# Tuning a minibinder against a bacterial plasmid maintenance killer protein

The starting design is an 88-residue minibinder that rests its second and third helices against the target, a bacterial plasmid maintenance system killer protein.

Target sequence: MIKDFKDKGLSELFETGKTSKIDQKMHQRIKVRLDRLEQAASPSDMRLPGFNFHPLSGFNPTRYTVHVNGPWCITFEFLNGDAYNVDFEQYH

Starting binder sequence: MSEKAKFFKNVFKEAKKKVKEGLPPLPEDPIPASSDKDVNQFRFLYKRFARLARRIKREGVTKETKEELERIAKNIEKLIKKVIKEDQ

A model of the two together, with the target as the first chain:
């Protein structure tokens, strides 16, 4: 399950299915990725075509990323079947 | 009340009835993707509701899963009320 979010727009979108904090054009891609993340038993379950799933270096605990659109990614930690600190981040 | 609002009410009424009676919920994804934002919002919340209800039936209820199911249900009800109000 997804246990918590760092990004309020993601949290609103996941909980209610809508938010004004994230561009509407990205909502469907985010929902697909969050829906998959909620079901994931391990981080590797996020390794799907178009997700560009990979671990990020320099984090303890390990953070993972999946691509959404343009510079935007969903990042998260994963432990014992649960996702933590789910965030919505841009590349530089 | 619009056809969309009637559809949401009927689908969710049946899902709640099955959960209360301990029957299997509706299929995980019975609602096709749409260009309508409300339909896609309902589809997303309904999928989460149905999946969590299946997990609870399979594994038993916990405080966390009960609270999450109730939260999803509240958000579905809010969406239905919003759509009904927009029809007026």
């Amino acid at each position: 399950m997804i246990k918590d979010f760092k990004d309020k727009g993601l949290s609103e979108l996941f909980e209610t299915g809508k938010t004004s904090k994230i561009d509407q054009k990205m909502h469907q891609r985010i929902k697909v990725r969050l829906d998959r993340l909620e079901q994931a038993a391990s981080p590797s379950d996020m390794r799907l075509p178009g997700f560009n799933f990979h671990p990020l270096s320099g984090f303890n605990p390990t953070r993972y990323t999946v691509h959404v659109n343009g510079p935007w990614c969903i990042t998260f930690e994963f432990l014992n079947g649960d996702a933590y600190n789910v965030d919505f981040e841009q590349y530089h | 009340m619009s056809e969309k609002a009637k559809f949401f009410k009927n689908v969710f009424k049946e899902a709640k009835k099955k959960v209360k009676e301990g029957l299997p919920p509706l299929p995980e994804d019975p609602i096709p993707a749409s260009s309508d934002k409300d339909v896609n919002q309902f589809r997303f919340l309904y999928k989460r509701f149905a999946r969590l209800a299946r997990r609870i039936k399979r594994e038993g209820v916990t405080k966390e899963t009960k609270e999450e199911l109730e939260r999803i249900a509240k958000n579905i009800e809010k969406l239905i009320k919003k759509v009904i109000k927009e029809d007026q």

All structures and binding effects here are computed predictions, and none was measured.

On binder helix 2, Gln41, Phe44, Leu45 and Arg48 gather around target residues Phe14 to Lys18, while Lys47, Arg48 and Arg51 form salt bridges to the target's acidic Asp35 and Glu38. Helix 3 meets target Lys3, Glu15 and Thr16. Each variant mutates the binder and is compared with the baseline, the best design so far.

## Helix 2 and the acidic patch

The first variant combines Pro25 to Leu with Arg51 to His, and scores far below the baseline. Arg51 bridges to target Asp35 and Glu38, which the shorter, mostly neutral histidine would struggle to do. Pro25 has no lasting target contact but may shape its loop. The variant cannot be placed reliably, so either mutation could be responsible.

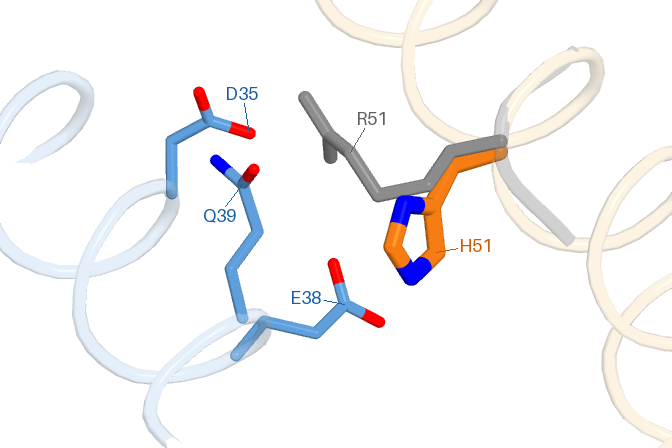
Arg51 to His is overlaid on the baseline pose near target Asp35, Glu38 and Gln39, with the old side chain gray, the new one orange and target residues blue. Each close-up shows one of several predicted models, with close polar atoms joined by dashes; the text follows the consensus of the predictions, so the two can differ.

With Arg51 to Lys and Arg55 to Asn, predicted affinity is much lower. Lysine keeps the charge at 51, while asparagine shortens the side chain resting on target Met1. No convincing binding mode emerges, so retaining that charge is not enough here.

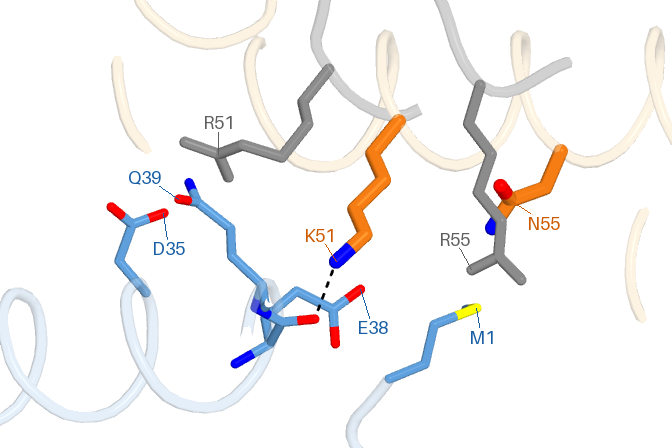
Arg51 to Lys and Arg55 to Asn appear with target Met1, Asp35, Glu38 and Gln39.

Arg51 to Asn with Lys57 to Gln ranks better and becomes the baseline. Asn51 gives up both salt bridges and only grazes target Asp35 and Gln39, while position 57 has no stable contact before or after. Elsewhere, binder Lys47 settles against target Asp35, and binder Glu64 against target Lys3. Target Glu38 loses its bridge to binder Arg48 but also its unfavorable closeness to binder Glu68. These shifts may together outweigh the lost bridges.

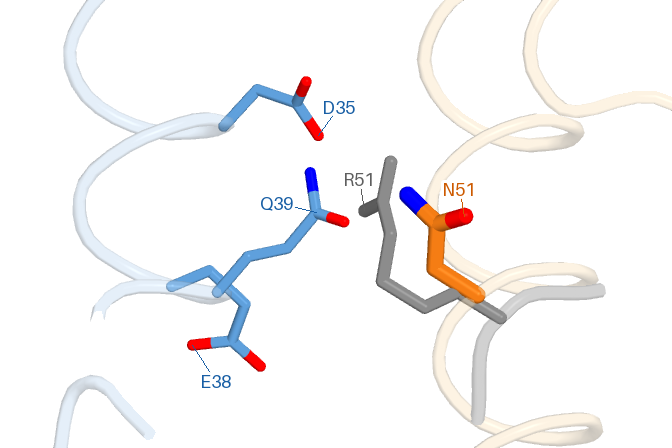
Arg51 to Asn is shown beside target Asp35, Glu38 and Gln39.

## The central contacts and helix 3

Lys37 to His plus Phe44 to Leu makes the modelled interaction much weaker. In the baseline, Lys37 leans on target Gln24, and Phe44 nestles among target Phe14, Gly17 and Lys31. Leucine may be too small to replace that ring, though the variant's placement is uncertain.

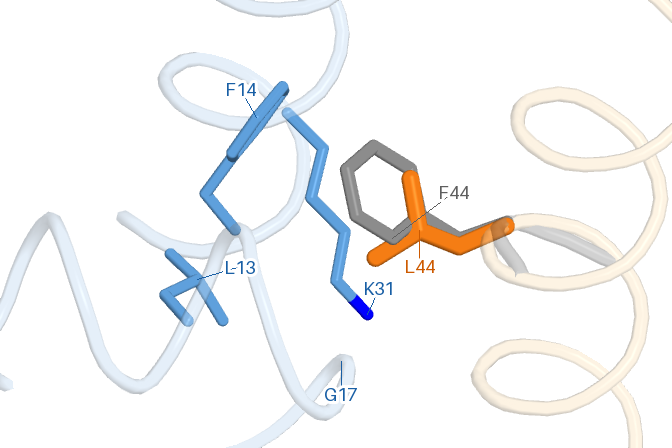
Phe44 to Leu is laid onto the baseline pose near target Phe14, Gly17 and Lys31.

On helix 3, Arg71 to Asn with Asn75 to Asp is far inferior by the score. Arg71 only brushes target Glu15 in this baseline, whereas Asn75 hydrogen-bonds to that residue's backbone and touches target Thr16. No dependable complex results, plausibly because the mutations remove a positive charge and add a negative one beside a glutamate.

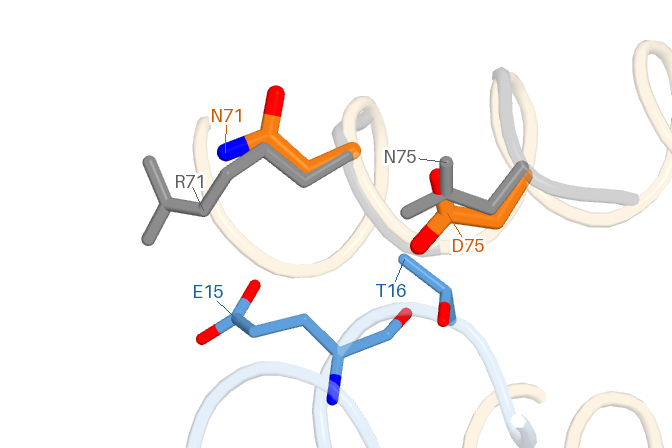
Arg71 to Asn and Asn75 to Asp are overlaid on the baseline pose by target Glu15 and Thr16.

Changing Glu64 to Tyr and Thr65 to Phe sharply lowers predicted affinity. Glu64 forms a salt bridge with target Lys3, and Thr65 skims target Met1. The aromatic replacements cannot supply that charge pairing and may crowd the site, but their positions are unresolved.

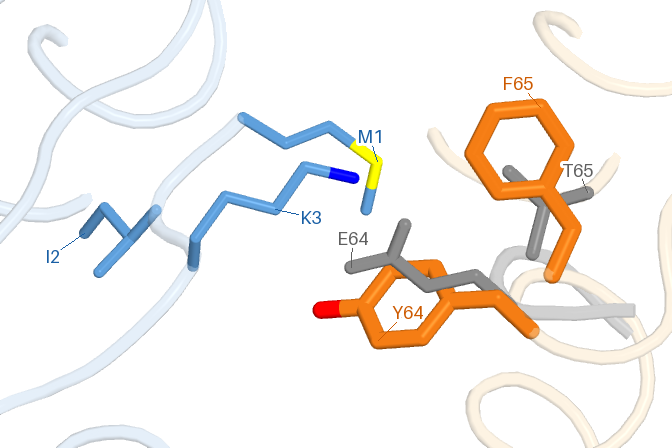
Glu64 to Tyr and Thr65 to Phe appear with target Met1, Ile2 and Lys3.

Back on helix 2, Lys47 to Thr with Arg48 to Pro ranks far worse. Lys47 pairs with target Asp35, while Arg48 lies against target Phe14 and hydrogen-bonds to its backbone. The variant finds no clear seat. It lacks both charges, and proline probably distorts the helix too.

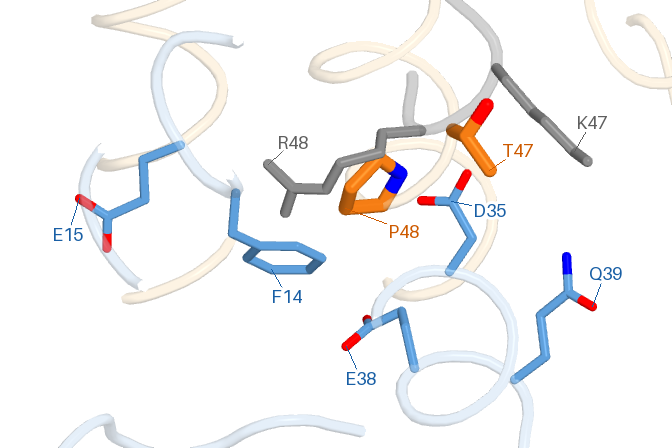
Lys47 to Thr and Arg48 to Pro are drawn near target Phe14, Asp35 and Glu38.

## Around target Thr16

The variant carrying Gln41 to Trp and Arg71 to Lys scores far below the baseline. Gln41 hydrogen-bonds to the backbone of target Thr16 and fits against target Gly17 and Lys18. A bulky indole may not suit such a close approach. However, Arg71's light touch on target Glu15 is also at stake, and the new contacts cannot be trusted.

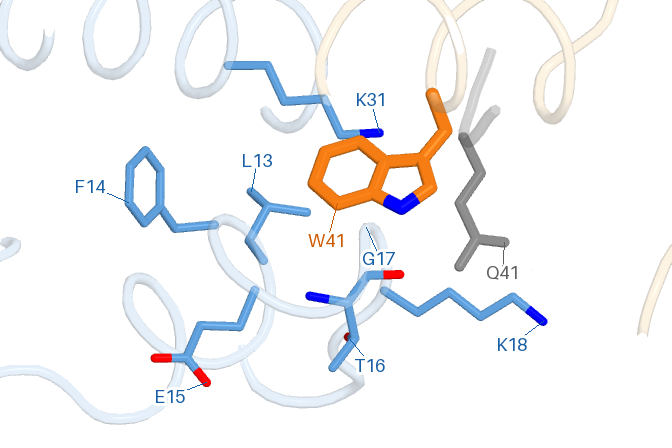
Gln41 to Trp is shown with target Thr16, Gly17, Lys18 and their neighbors.

Predicted affinity falls steeply when Leu45 to Phe accompanies Arg71 to Lys. Leu45 rests on target Thr16, where a larger, rigid ring might push the surfaces apart. With no reliable complex, and with Lys71 shared by this variant and the previous one, the aromatic cannot be singled out.

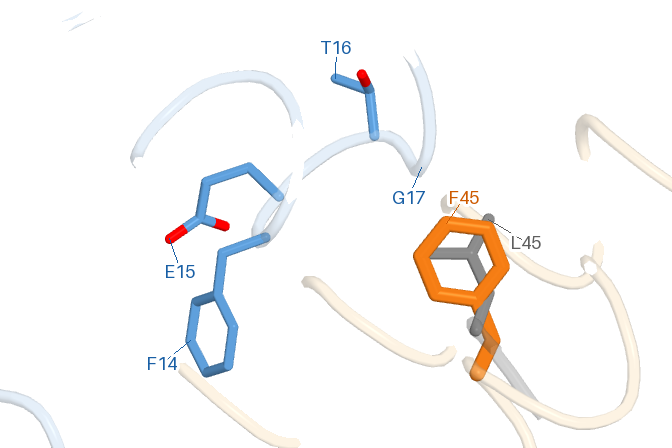
Leu45 to Phe appears beside target Phe14, Glu15, Thr16 and Gly17.

Gln41 to Tyr with Glu68 to Tyr greatly weakens the modelled interaction. Removing Glu68 should relieve repulsion from target Glu15, yet the binder's orientation becomes uncertain. As with tryptophan, a ring at 41 may sacrifice glutamine's backbone hydrogen bond.

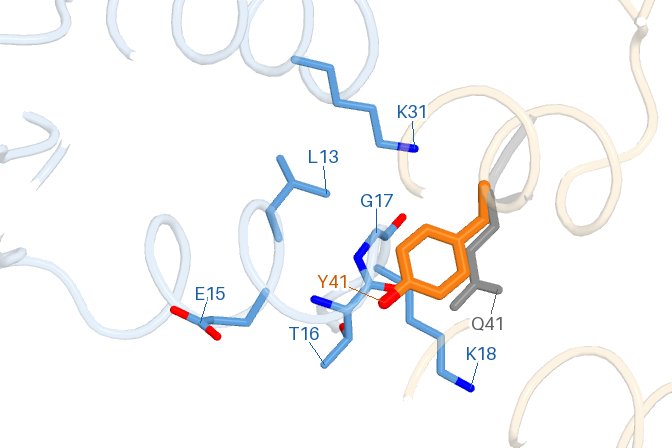
Gln41 to Tyr is superimposed on the baseline pose near target Thr16, Gly17 and Lys18.

Pairing Lys37 to Tyr with Leu45 to Thr ranks much worse. The original residues touch target Gln24 and Thr16, respectively, and their replacements have no well-defined contacts. Threonine offers less nonpolar surface than leucine and favors helices less, which may contribute.

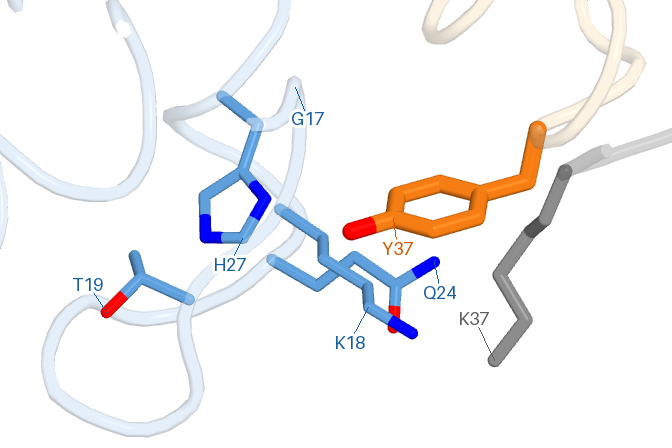
Lys37 to Tyr is drawn with target Lys18, Gln24 and His27.

## The target's N-terminus and nearby Glu38

Glu28 to Ser with Arg55 to Ile is markedly inferior by the score. Glu28 lies in a loop without a persistent target contact, while Arg55 lies along target Met1. Short, branched isoleucine may fail to reproduce that packing, although the poorly defined complex leaves a loop effect possible.

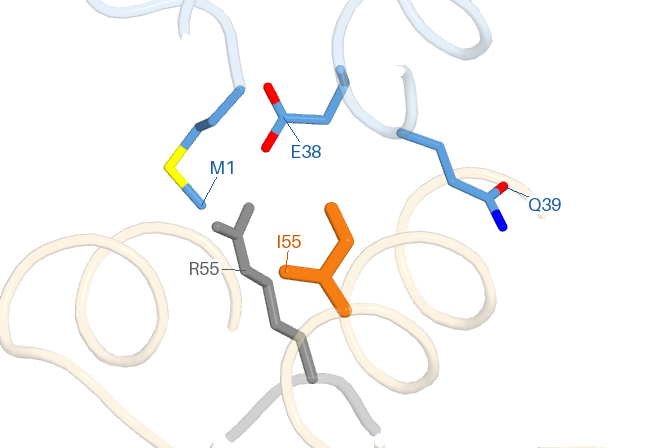
Arg55 to Ile appears near target Met1, Glu38 and Gln39.

Asn51 to Leu together with Arg55 to Leu scores far below the baseline. Asn51 lightly touches target Asp35 and Gln39, a polar setting for leucine, and Arg55's contact with target Met1 may need a longer side chain. Both explanations are tentative, since the variant does not dock convincingly.

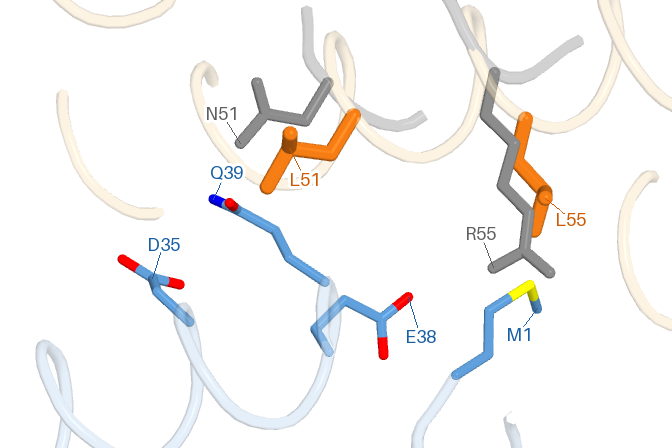
Asn51 to Leu and Arg55 to Leu are shown with target Met1, Asp35, Glu38 and Gln39.

With Asn51 to Ser and Glu68 to Arg, predicted affinity is higher, and both mutations are carried forward. Ser51 turns a glancing contact into a hydrogen bond with target Gln39. Where Glu68 sits near the like-charged target Glu15, Arg68 reaches target Met1, hydrogen-bonds to the backbone of target Ile2 and forms a salt bridge with target Glu38. The charge reversal is an appealing explanation, but its share cannot be separated from serine's.

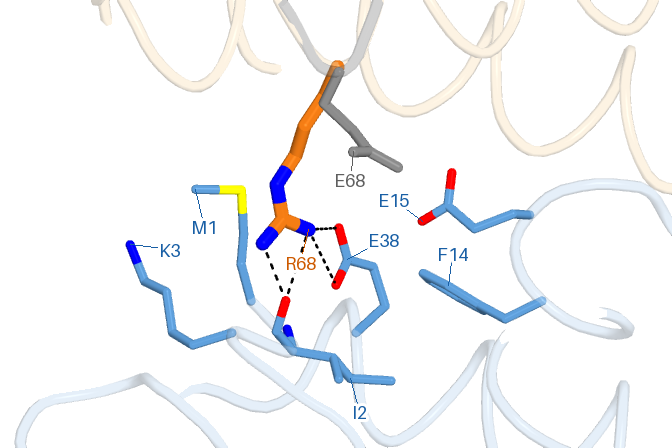
Glu68 to Arg is drawn among target Met1, Ile2, Glu15 and Glu38.

The modelled interaction gets far weaker with Arg48 to Trp and Arg55 to Trp. These arginines contact target Phe14 and Met1, respectively, and Arg48 also supplies a backbone hydrogen bond. No credible arrangement is found, suggesting that broad rings substitute poorly for flexible, charged side chains at one or both sites.

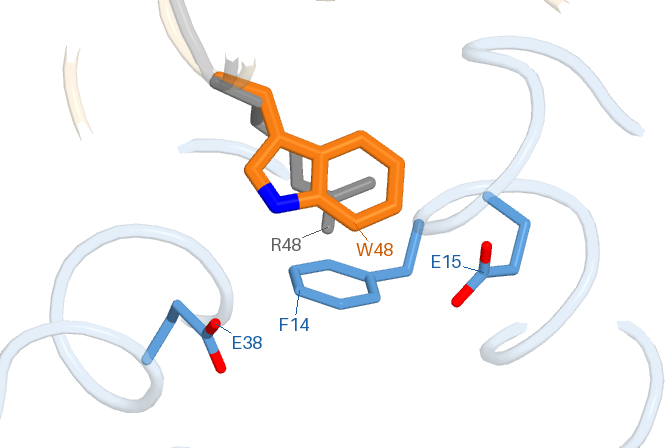
Arg48 to Trp is overlaid on the baseline pose near target Phe14, Glu15 and Glu38.

## Helix 2 and the preceding loop

Asp29 to Ser with Arg43 to Ala is superior by the score and becomes the baseline. Neither position holds a steady contact with the target before or after, so contacts do not explain the gain. An effect on the binder's own shape or charge distribution is possible.

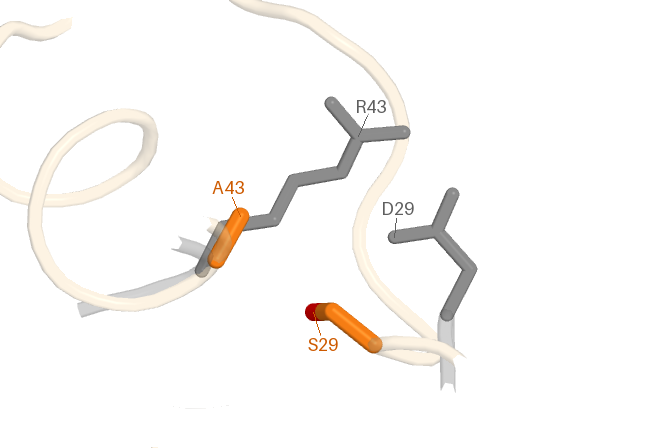
Asp29 to Ser and Arg43 to Ala are shown, with no target residue near enough to draw.

Phe44 to Val with Lys47 to His ranks far worse. Valine is much smaller than the ring lying against target Phe14, Gly17 and Lys31, and histidine is unlikely to preserve the bridge to target Asp35. Either loss could explain why the variant has no settled position.

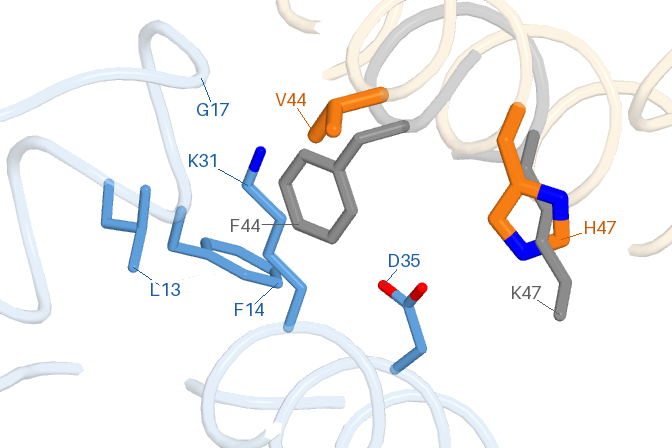
Phe44 to Val and Lys47 to His appear with target Phe14, Gly17, Lys31 and Asp35.

## The interface as a whole

The best design carries Asp29 to Ser, Arg43 to Ala, Arg51 to Ser, Lys57 to Gln and Glu68 to Arg. It ranks far better than the start, and its interface is predicted with confidence.

Final binder sequence: MSEKAKFFKNVFKEAKKKVKEGLPPLPESPIPASSDKDVNQFAFLYKRFASLARRIQREGVTKETKERLERIAKNIEKLIKKVIKEDQ

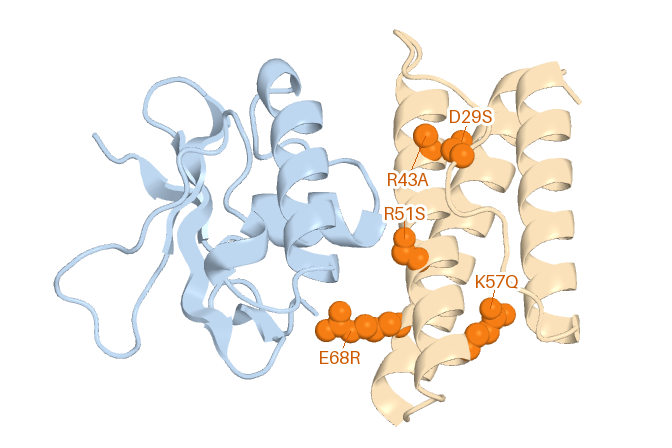
The final complex shows the target in pale blue and the binder in pale orange, with side chains that differ from the start as orange spheres.

The predictions favor a binder that follows the backbone of target Phe14, Glu15 and Thr16, with hydrogen bonds from Arg48, Asn75 and Gln41, respectively. An aromatic Phe44 and an aliphatic Leu45 supply the packing. Around this center they favor complementary charges: binder Lys47 with target Asp35, Glu64 with target Lys3, Arg68 with target Glu38, and Arg71 with target Glu15. Binder Arg55, Thr65 and Arg68 surround target Met1.

A small polar residue is compatible with better scores at binder position 51, although serine's hydrogen bond is not among the final contacts. The predictions disfavor variants that put new aromatic bulk at contact sites, shrink Phe44, replace Arg55, insert proline into helix 2 or add negative charge near target Glu15. Because the mutations come in pairs, each of these single-position preferences remains an inference.